Interviewer: A glutamate, held between two antibody arginines, marks this site on an alphaproteobacterial Activator of Hsp90 ATPase homologue 1/2-like C-terminal domain-containing protein.

The target sequence is: MSTAEVKAKVALNLDADPQAVFAAWVDPSMMERWLFKSPTNTLEAQTDPRAGGAFSIVEHESSEIITHDGRYAICEAPTRLSFTLAVPQHFAGLAQIDVTVTPRASGSHLDFQASGAGPPDAQQLWEKMIANLAQVLKAH

The starting antibody Fv is: VH: QVQLVQSGAEVKKPGSSVKVSCKAFGGSSSIYTFSWVRQAPGQGLEWMGRIIPSLGTANYAQKFQGRVTLIADKSTNTAYMELSSLRSEDTAVYYCAGRGKGEDGKDEYIWGQGTMVTVSS VL: DIQMTQSPSSLSASVGDRVTITCRASQGIFFSLAWYQQKPEKAPKSLIYATDILHSGVPSRFSGSGSGTDFTLTISSLQPEDFATYYCQQNLILPKTFGGGTKVEIK

A model of the two together, with the target as the first chain:
């Protein structure tokens, strides 16, 4: 067993409570608003948010189909989420995603890490997507 | 705007099968998910299953597993629902519902007009 | 399967009334709740998704709230065209089950 290479690490404070932050990662209708979202794509998410459950996000971008598949290892609402992520159209292998949500007196603190496989620009991609998450949580 | 047009009403005998079509017309949009919902006379809505045409993958409610088959033909923008081993309790209006992009690039949620299927001996 | 229980099964109200319909899930569904309107002999119409997001073209008198297991559809000032049956649906986990419906009748 080897330590997987860290490809992205993001931490920030969010105005939303931990339950809302956690839901945004596992609720299909919320995920479709920020996770892998672009102005021009469509997303169809389906989850089974429990340890051992699978998820999928099918992205249609013009004539391209991009599949995002994974499995939850940890799904302990509202604080801990861990899952694998495969996106074979963009990178080979599995990413390991680790999310920790910590309550604050007002809002939450999010700790995000992506390790293992991933694209070379993973840090910038996750920073952008998590900035979008923050915006979606304000509007909700 | 995109419209979903379903095939016409059918009368079937118990033990037979029915195949309902749902074709997308109009606009520049594609339907990327079709869902099927039925409603028995005087009753509520019952989710049957859904299909993603681009992948051909379908998921079914357990109640219908083994009796329902969903098919999508992306080249004709048409979805099909086939229900086999029909019983009188399958008498219902069958709806397709689609999720796609409208002309303004926003998601649209569109329902077909419904198809009455009557099962009687 | 997640069971969705709506209440009341029917109600009578006058034009201008505030109408509240509730929907309860048998287990937590976060915000994964949609609302539909159906008029007699017509296909359902999508009103709300993700608990509180109105579909395009839906009048602002409709609103949704709730989370987890308890959800509410509110019509702030009932109009004659709102006479219909309303259904909730969870879409967290397949199968995407519906509630039993709430028929709104004019008093």
């Amino acid at each position: 067993m080897s330590t997987a290479e860290v490809k992205a690490k993001v931490a920030l404070n969010l105005d939303a409570d931990p339950q809302a932050v956690f839901a945004a990662w596992v609720d299909p209708s919320m995920m479709e608003r920020w996770l892998f979202k672009s102005p021009t794509n469509t997303l169809e998410a389906q989850t089974d948010p429990r340890a051992g459950g699978a998820f999928s996000i099918v992205e249609h971008e013009s004539s391209e189909i991009i599949t995002h598949d994974g499995r939850y290892a940890i799904c302990e609402a509202p604080t801990r989420l861990s899952f694998t992520l495969a996106v074979p159209q963009h990178f080979a292998g599995l990413a390991q995603i680790d999310v920790t949500v910590t309550p604050r007196a007002s809002g939450s603190h999010l700790d995000f890490q992506a390790s293992g496989a991933g694209p070379p620009d993973a840090q910038q991609l996750w920073e952008k997507m998590i900035a979008n998450l923050a915006q979606v949580l304000k509007a909700h | 705007q995109v419209q979903l047009v379903q095939s016409g009403a059918e009368v079937k005998k118990p033990g037979s099968s029915v195949k309902v079509s749902c074709k997308a017309f109009g606009g520049s949009s594609s339907i990327y998910t079709f869902s099927w919902v039925r409603q028995a006379p005087g009753q509520g809505l019952e989710w049957m299953g859904r299909i993603i045409p681009s992948l051909g993958t379908a998921n079914y409610a357990q109640k219908f597993q083994g009796r329902v088959t969903l098919i999508a033909d992306k080249s004709t923008n048409t979805a099909y629902m086939e229900l086999s081993s029909l019983r009188s309790e399958d008498t219902a209006v069958y709806y397709c519902a689609g999720r796609g992009k409208g002309e303004d690039g926003k998601d649209e949620y569109i329902w077909g007009q419904g198809t009455m299927v009557t099962v009687s001996s | 399967d997640i069971q969705m229980t709506q209440s009341p099964s029917s109600l009578s109200a006058s034009v201008g009334d505030r109408v509240t319909i509730t929907c309860r899930a048998s287990q937590g569904i976060f915000f994964s709740l949609a609302w539909y309107q159906q008029k007699p002999e017509k296909a359902p119409k999508s009103l709300i998704y993700a608990t509180d997001i109105l579909h395009s073209g839906v009048p602002s008198r409709f609103s949704g709230s709730g989370s987890g297991t308890d959800f509410t559809l509110t019509i702030s000032s009932l109009q004659p065209e709102d006479f219909a049956t309303y259904y909730c649906q969870q879409n967290l986990i397949l199968p995407k089950t519906f509630g039993g419906g709430t028929k709104v009748e004019i008093k």

How do they meet?

Designer: Every structure and outcome here is a computed prediction, not a laboratory measurement. Numbering is sequential along each chain, and residues without a heavy or light label belong to the target. That glutamate, E44, sits on a strand and pairs with heavy R50 and heavy R99. The light chain covers a largely helical patch around A23 and D27.

Interviewer: Where does heavy R99K stand against the starting design?

Designer: Ahead, in predicted binding. This CDR-H3 lysine keeps the salt bridges to E32 and E44 and adds a hydrogen bond to the L43 backbone. Its compact charged tip may fit there better than arginine's. This candidate becomes the baseline, on which further mutations are made.

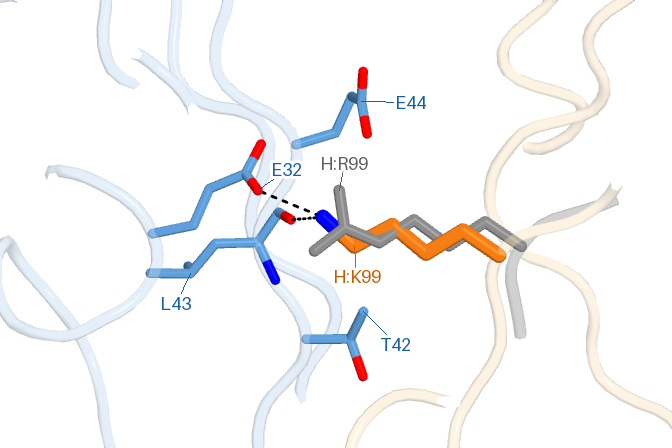
Heavy R99K, with the old side chain gray, the new one orange, and target E32, T42, L43 and E44 blue. Only one of the repeated predictions is pictured each time, with dashes for its possible hydrogen bonds; the text follows the consensus of the predictions, so the two can differ.

Interviewer: Does light F31Y with light K96W retain, exceed or fall short of the baseline's binding?

Designer: It is predicted to fall short, so neither is kept. In CDR-L1, light Y31 preserves the packing against A20 and A23 and the backbone hydrogen bond to D27. In CDR-L3, light K96 grazes E44, whereas tryptophan finds no stable partner. Light F30 also loses A77. Removing a positive charge near E44 may hurt, but the mutations aren't separated.

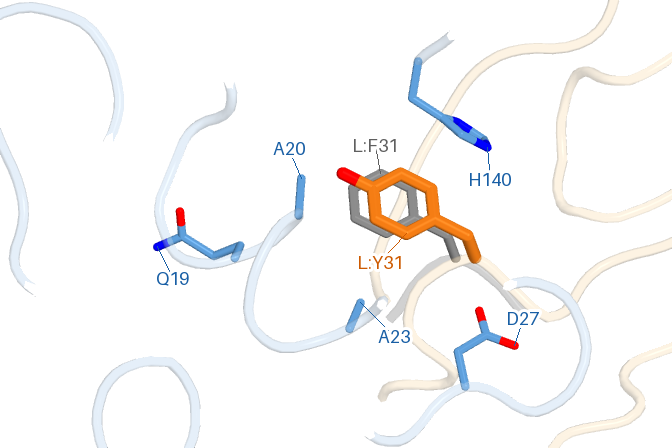
Light F31Y beside target A20, A23 and D27.

Interviewer: Does heavy T33V with light F30Y, F31Y and L92F enhance affinity?

Designer: Yes, predicted affinity rises, making this the baseline. Heavy V33 in CDR-H1 still rests against E44. Light Y30 trades F22 and A77 for D27, while light Y31 trades A20 for M30. Light F92 in CDR-L3 reaches P28 as well as P49, and light S32 gains hydrogen bonds to S29. Aromatic rings often sit well against prolines, though no single mutation can take the credit.

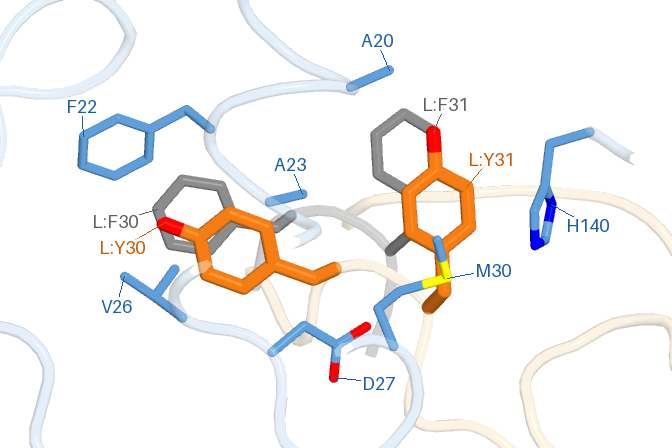
Light F30Y and F31Y beside target A23, V26, D27 and M30.

Interviewer: Is light S32H with light D52G worth pursuing?

Designer: No, it is predicted to bind far worse, and the baseline stays. Light S32 hydrogen-bonds to D27 and S29, and light D52 in CDR-L2 to H140. The candidate cannot be placed reliably, so its contacts are unknown. Histidine may be too bulky for the serine's spot.

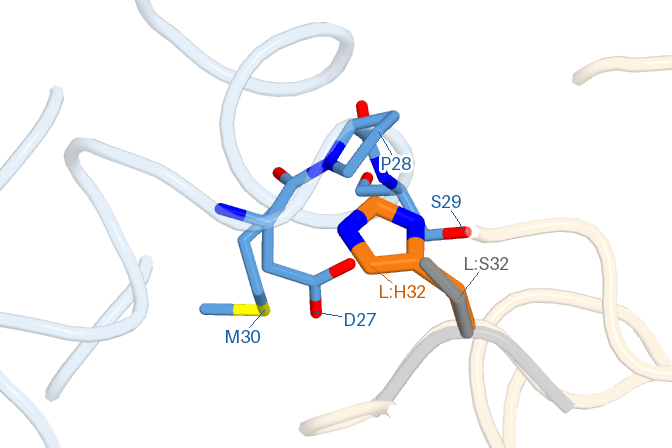
Light S32H, overlaid on the baseline pose, near target D27, P28 and S29.

Interviewer: Do heavy Y32H and R50S with light S32M and N91L compromise recognition?

Designer: Yes, severely in the prediction, so all are dropped. In the baseline, heavy Y32 lies against T42 and H60, heavy R50 bonds to E44 and Q46, and light N91 brushes P28. No trustworthy arrangement emerges afterward. Losing the heavy R50 charge and the light S32 hydroxyl are both plausible causes.

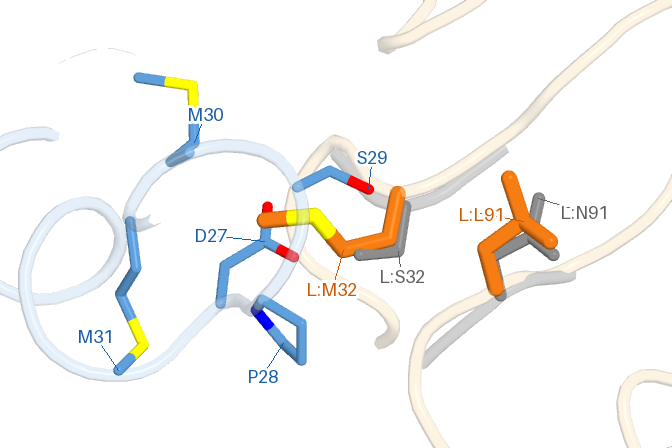
Light S32M and N91L, overlaid on the baseline pose, near target D27, P28 and S29.

Interviewer: Where does heavy E108G with light L94F stand?

Designer: Ahead in computed binding, and it becomes the baseline. Heavy position 108 in CDR-H3 has no lasting target contact either way, and light F94 in CDR-L3 covers Q46 as leucine does. Elsewhere, heavy D107 gains a salt bridge to K37, heavy K99 meets T42, and the light F92 backbone bonds to Q46, which heavy R50 releases. Glycine might let CDR-H3 settle differently, but either mutation could be responsible.

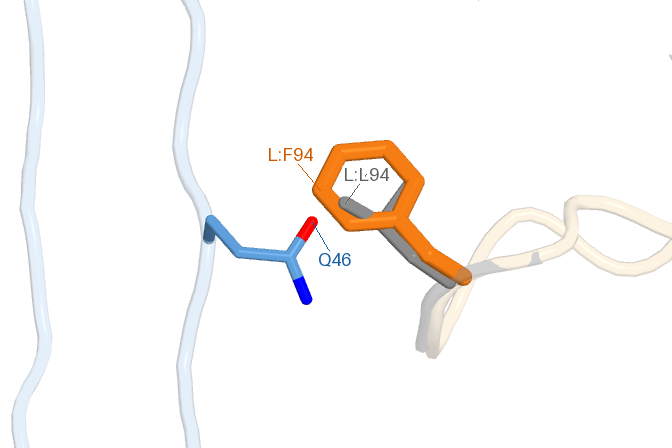
Light L94F beside target Q46.

Interviewer: Does light Y30F retain the baseline's binding, exceed it or fall short?

Designer: It is predicted to retain it. Both rings lie against A23, V26 and D27, suggesting the hydroxyl is dispensable. Heavy I52 picks up V58 without evident benefit, and the baseline keeps tyrosine.

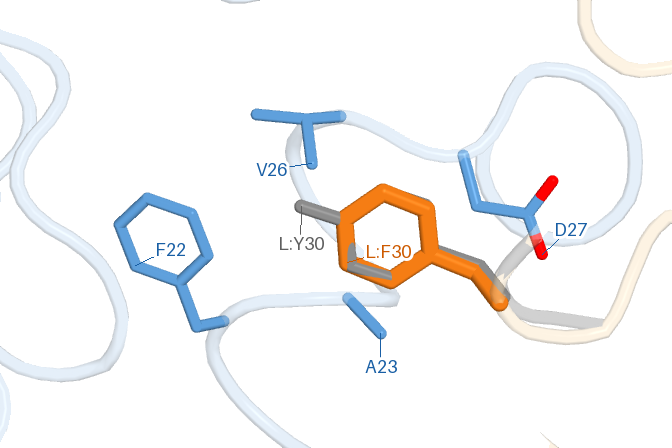
Light Y30F beside target A23, V26 and D27.

Interviewer: Does heavy G100F with light Y30H, Y31F and F92L enhance affinity?

Designer: No, expected affinity is greatly diminished, and the baseline holds. Light H30 loses D27, light F31 gives up M30, H140 and its D27 bond while gaining A20, and light L92 leaves both prolines. Heavy G100 skims T42, but phenylalanine there finds no steady contact. Thinner light-chain packing may explain part of the decline.

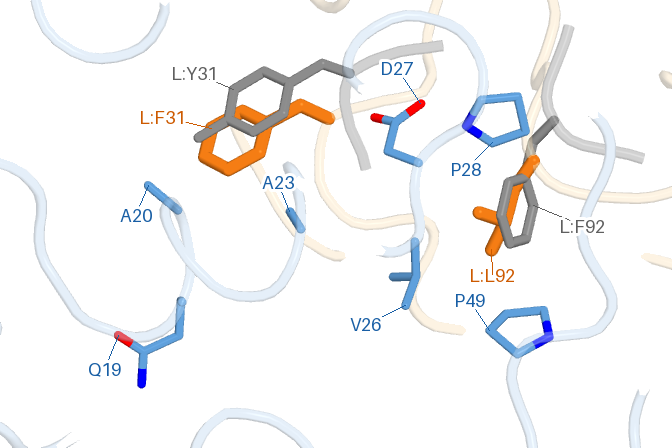
Light Y31F and F92L beside target A20, A23, P28 and P49.

Interviewer: Is heavy L55W and D107E with light Y31Q and I53Y worth pursuing?

Designer: No, modelled binding is far worse, so none is kept. Heavy W55 in CDR-H2 loses V58 and only grazes I65 and T67. Heavy E107 keeps the T42 hydrogen bond but loses the K37 salt bridge. Light Q31 sheds the packing against A23, M30 and H140. Light Y53 adds hydrogen bonds to R33 and H140, apparently too little to compensate.

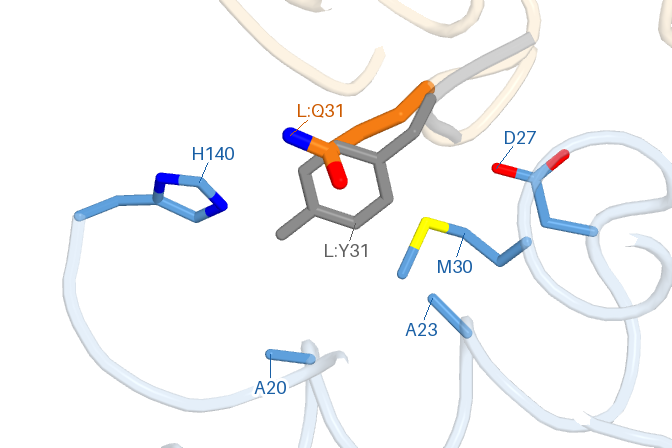
Light Y31Q beside target A23, D27, M30 and H140.

Interviewer: Does heavy I52Y with light Y31N compromise recognition?

Designer: Yes, predicted recognition suffers badly, and the baseline stays. Heavy Y52 in CDR-H2 presses more closely against E44 and V58, but heavy R50 loses its E44 salt bridge. Light N31 bonds through its backbone to D27 and S29 while losing the ring's packing. Either loss could matter.

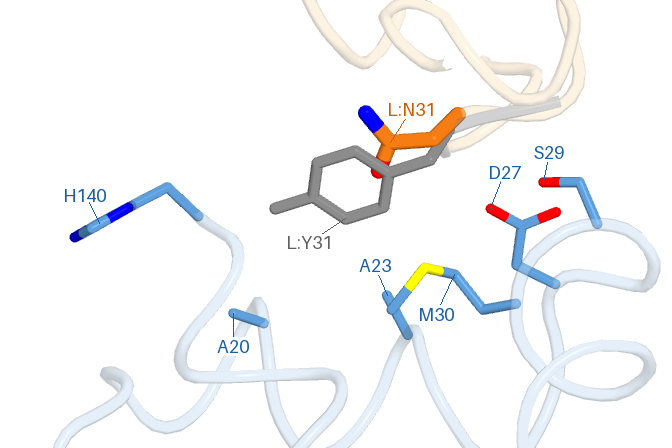
Light Y31N beside target A23, D27, S29 and M30.

Interviewer: Where does heavy Y32L with light I93Q stand?

Designer: Level with the baseline in predicted binding, so it isn't adopted. Heavy L32 keeps T42 and H60 and adds L43, E44 and V58, while light position 93 stays at the fringe near Q46. The extra contacts bring no clear gain.

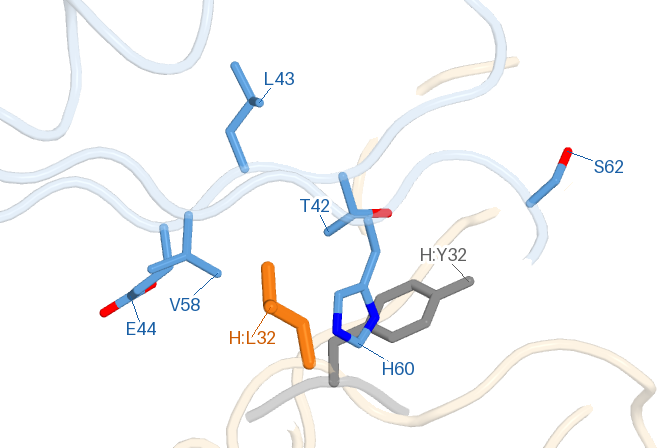
Heavy Y32L beside target T42, L43, E44, V58 and H60.

Interviewer: Does heavy L55F with light Y31E, I53P and F94A retain, exceed or fall short of baseline binding?

Designer: It falls far short in the prediction and is set aside. The original side chains cover V58, the A23 patch, R33 and Q46, respectively, and the candidate has no dependable placement. Glutamate near D27 could be repelled, and proline could distort CDR-L2.

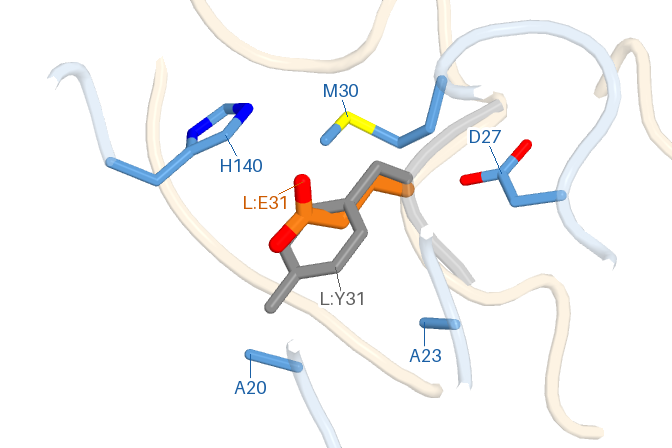
Light Y31E beside target A23, D27, M30 and H140.

Interviewer: Does light D52S enhance affinity?

Designer: No, predicted affinity is comparable, and the baseline is unchanged. The aspartate only brushes H140 in this baseline, and serine makes no lasting contact, so that charge seems unimportant. The light F92 backbone bond to Q46 also disappears at no apparent cost.

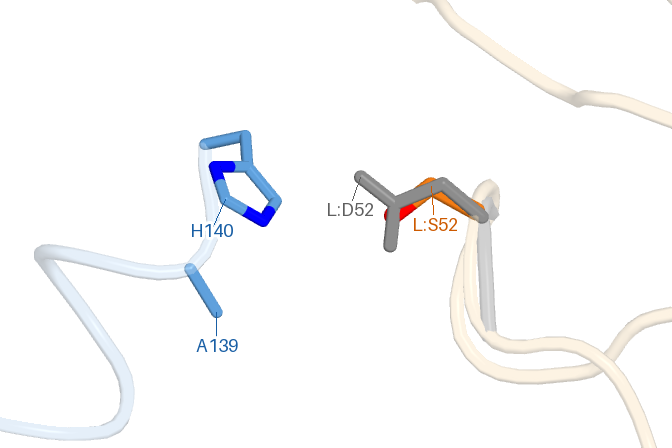
Light D52S beside target A139 and H140.

Interviewer: Is heavy G105W worth pursuing?

Designer: No, it is expected to bind worse, so glycine stays. The glycine grazes P39, while tryptophan gains no steady partner. CDR-H3 contacts shift: heavy K101 loses P39 and T40, while heavy G100 and heavy G102 make backbone bonds around N41 and T42. The loop may need glycine's flexibility or small size.

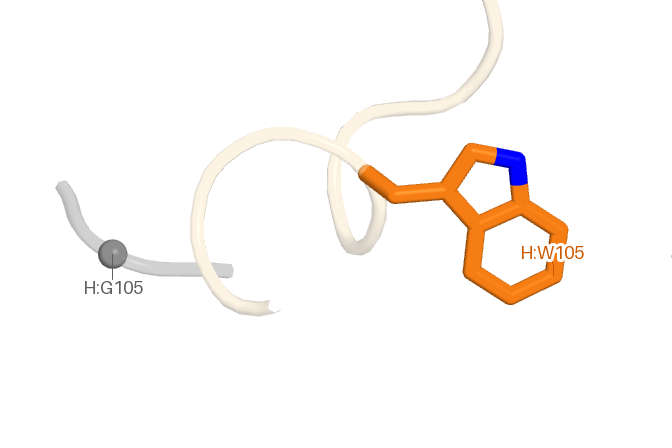
Heavy G105W, with the old binder overlaid on the new pose and no target residue near enough to draw.

Interviewer: Do heavy I52F and K99Y with light S32A and A50G compromise recognition?

Designer: Yes, computed recognition is far poorer, and the candidate is dropped. Its position on the target is uncertain. Heavy I52 and light A50 make only glancing contacts in the baseline, so the likelier causes are losing the lysine charge between E32 and E44 and the serine hydroxyl beside D27 and S29.

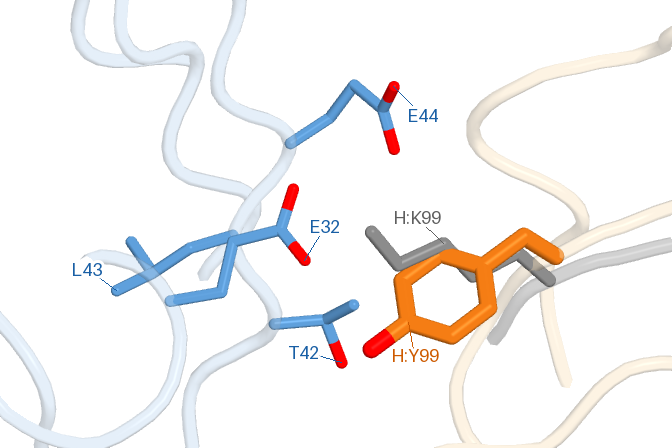
Heavy K99Y beside target E32, T42, L43 and E44.

Interviewer: Which design comes out best overall?

Designer: The one carrying heavy T33V, R99K and E108G with light F30Y, F31Y, L92F and L94F. It is predicted to bind far better than the start, with a confidently modelled interface.

Its sequence is: VH: QVQLVQSGAEVKKPGSSVKVSCKAFGGSSSIYVFSWVRQAPGQGLEWMGRIIPSLGTANYAQKFQGRVTLIADKSTNTAYMELSSLRSEDTAVYYCAGKGKGEDGKDGYIWGQGTMVTVSS VL: DIQMTQSPSSLSASVGDRVTITCRASQGIYYSLAWYQQKPEKAPKSLIYATDILHSGVPSRFSGSGSGTDFTLTISSLQPEDFATYYCQQNFIFPKTFGGGTKVEIK

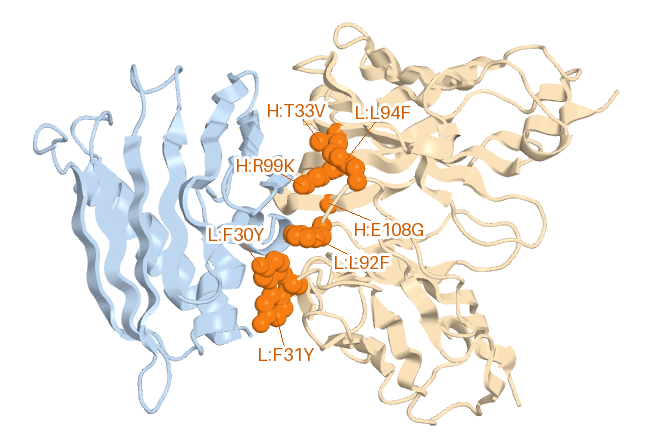
The final complex, with the target pale blue, the binder pale orange, and side chains that differ from the start as orange spheres.

Interviewer: What does this target want from a binder?

Designer: The predictions favor complementary charges: heavy K99 between E32 and E44, heavy R50 at E44, and heavy D107 at K37. Lysine over arginine at heavy 99 is the only gain traced to a single mutation.

They also favor aromatic packing, with light Y31 against A23, M30 and H140, light F92 against P28 and P49, light F94 on Q46, and either tyrosine or phenylalanine at light 30. Small, polar light S32 suits D27 and S29. On the strands, heavy L55 covers V58, and heavy 32 appears to accept tyrosine or leucine.

They argue against tryptophan at heavy 105, polar nonaromatic residues at light 31, replacing light S32, and removing the positive charges around E44. Apart from the tryptophan, those warnings rest on combined mutations, so the cost of each remains an inference.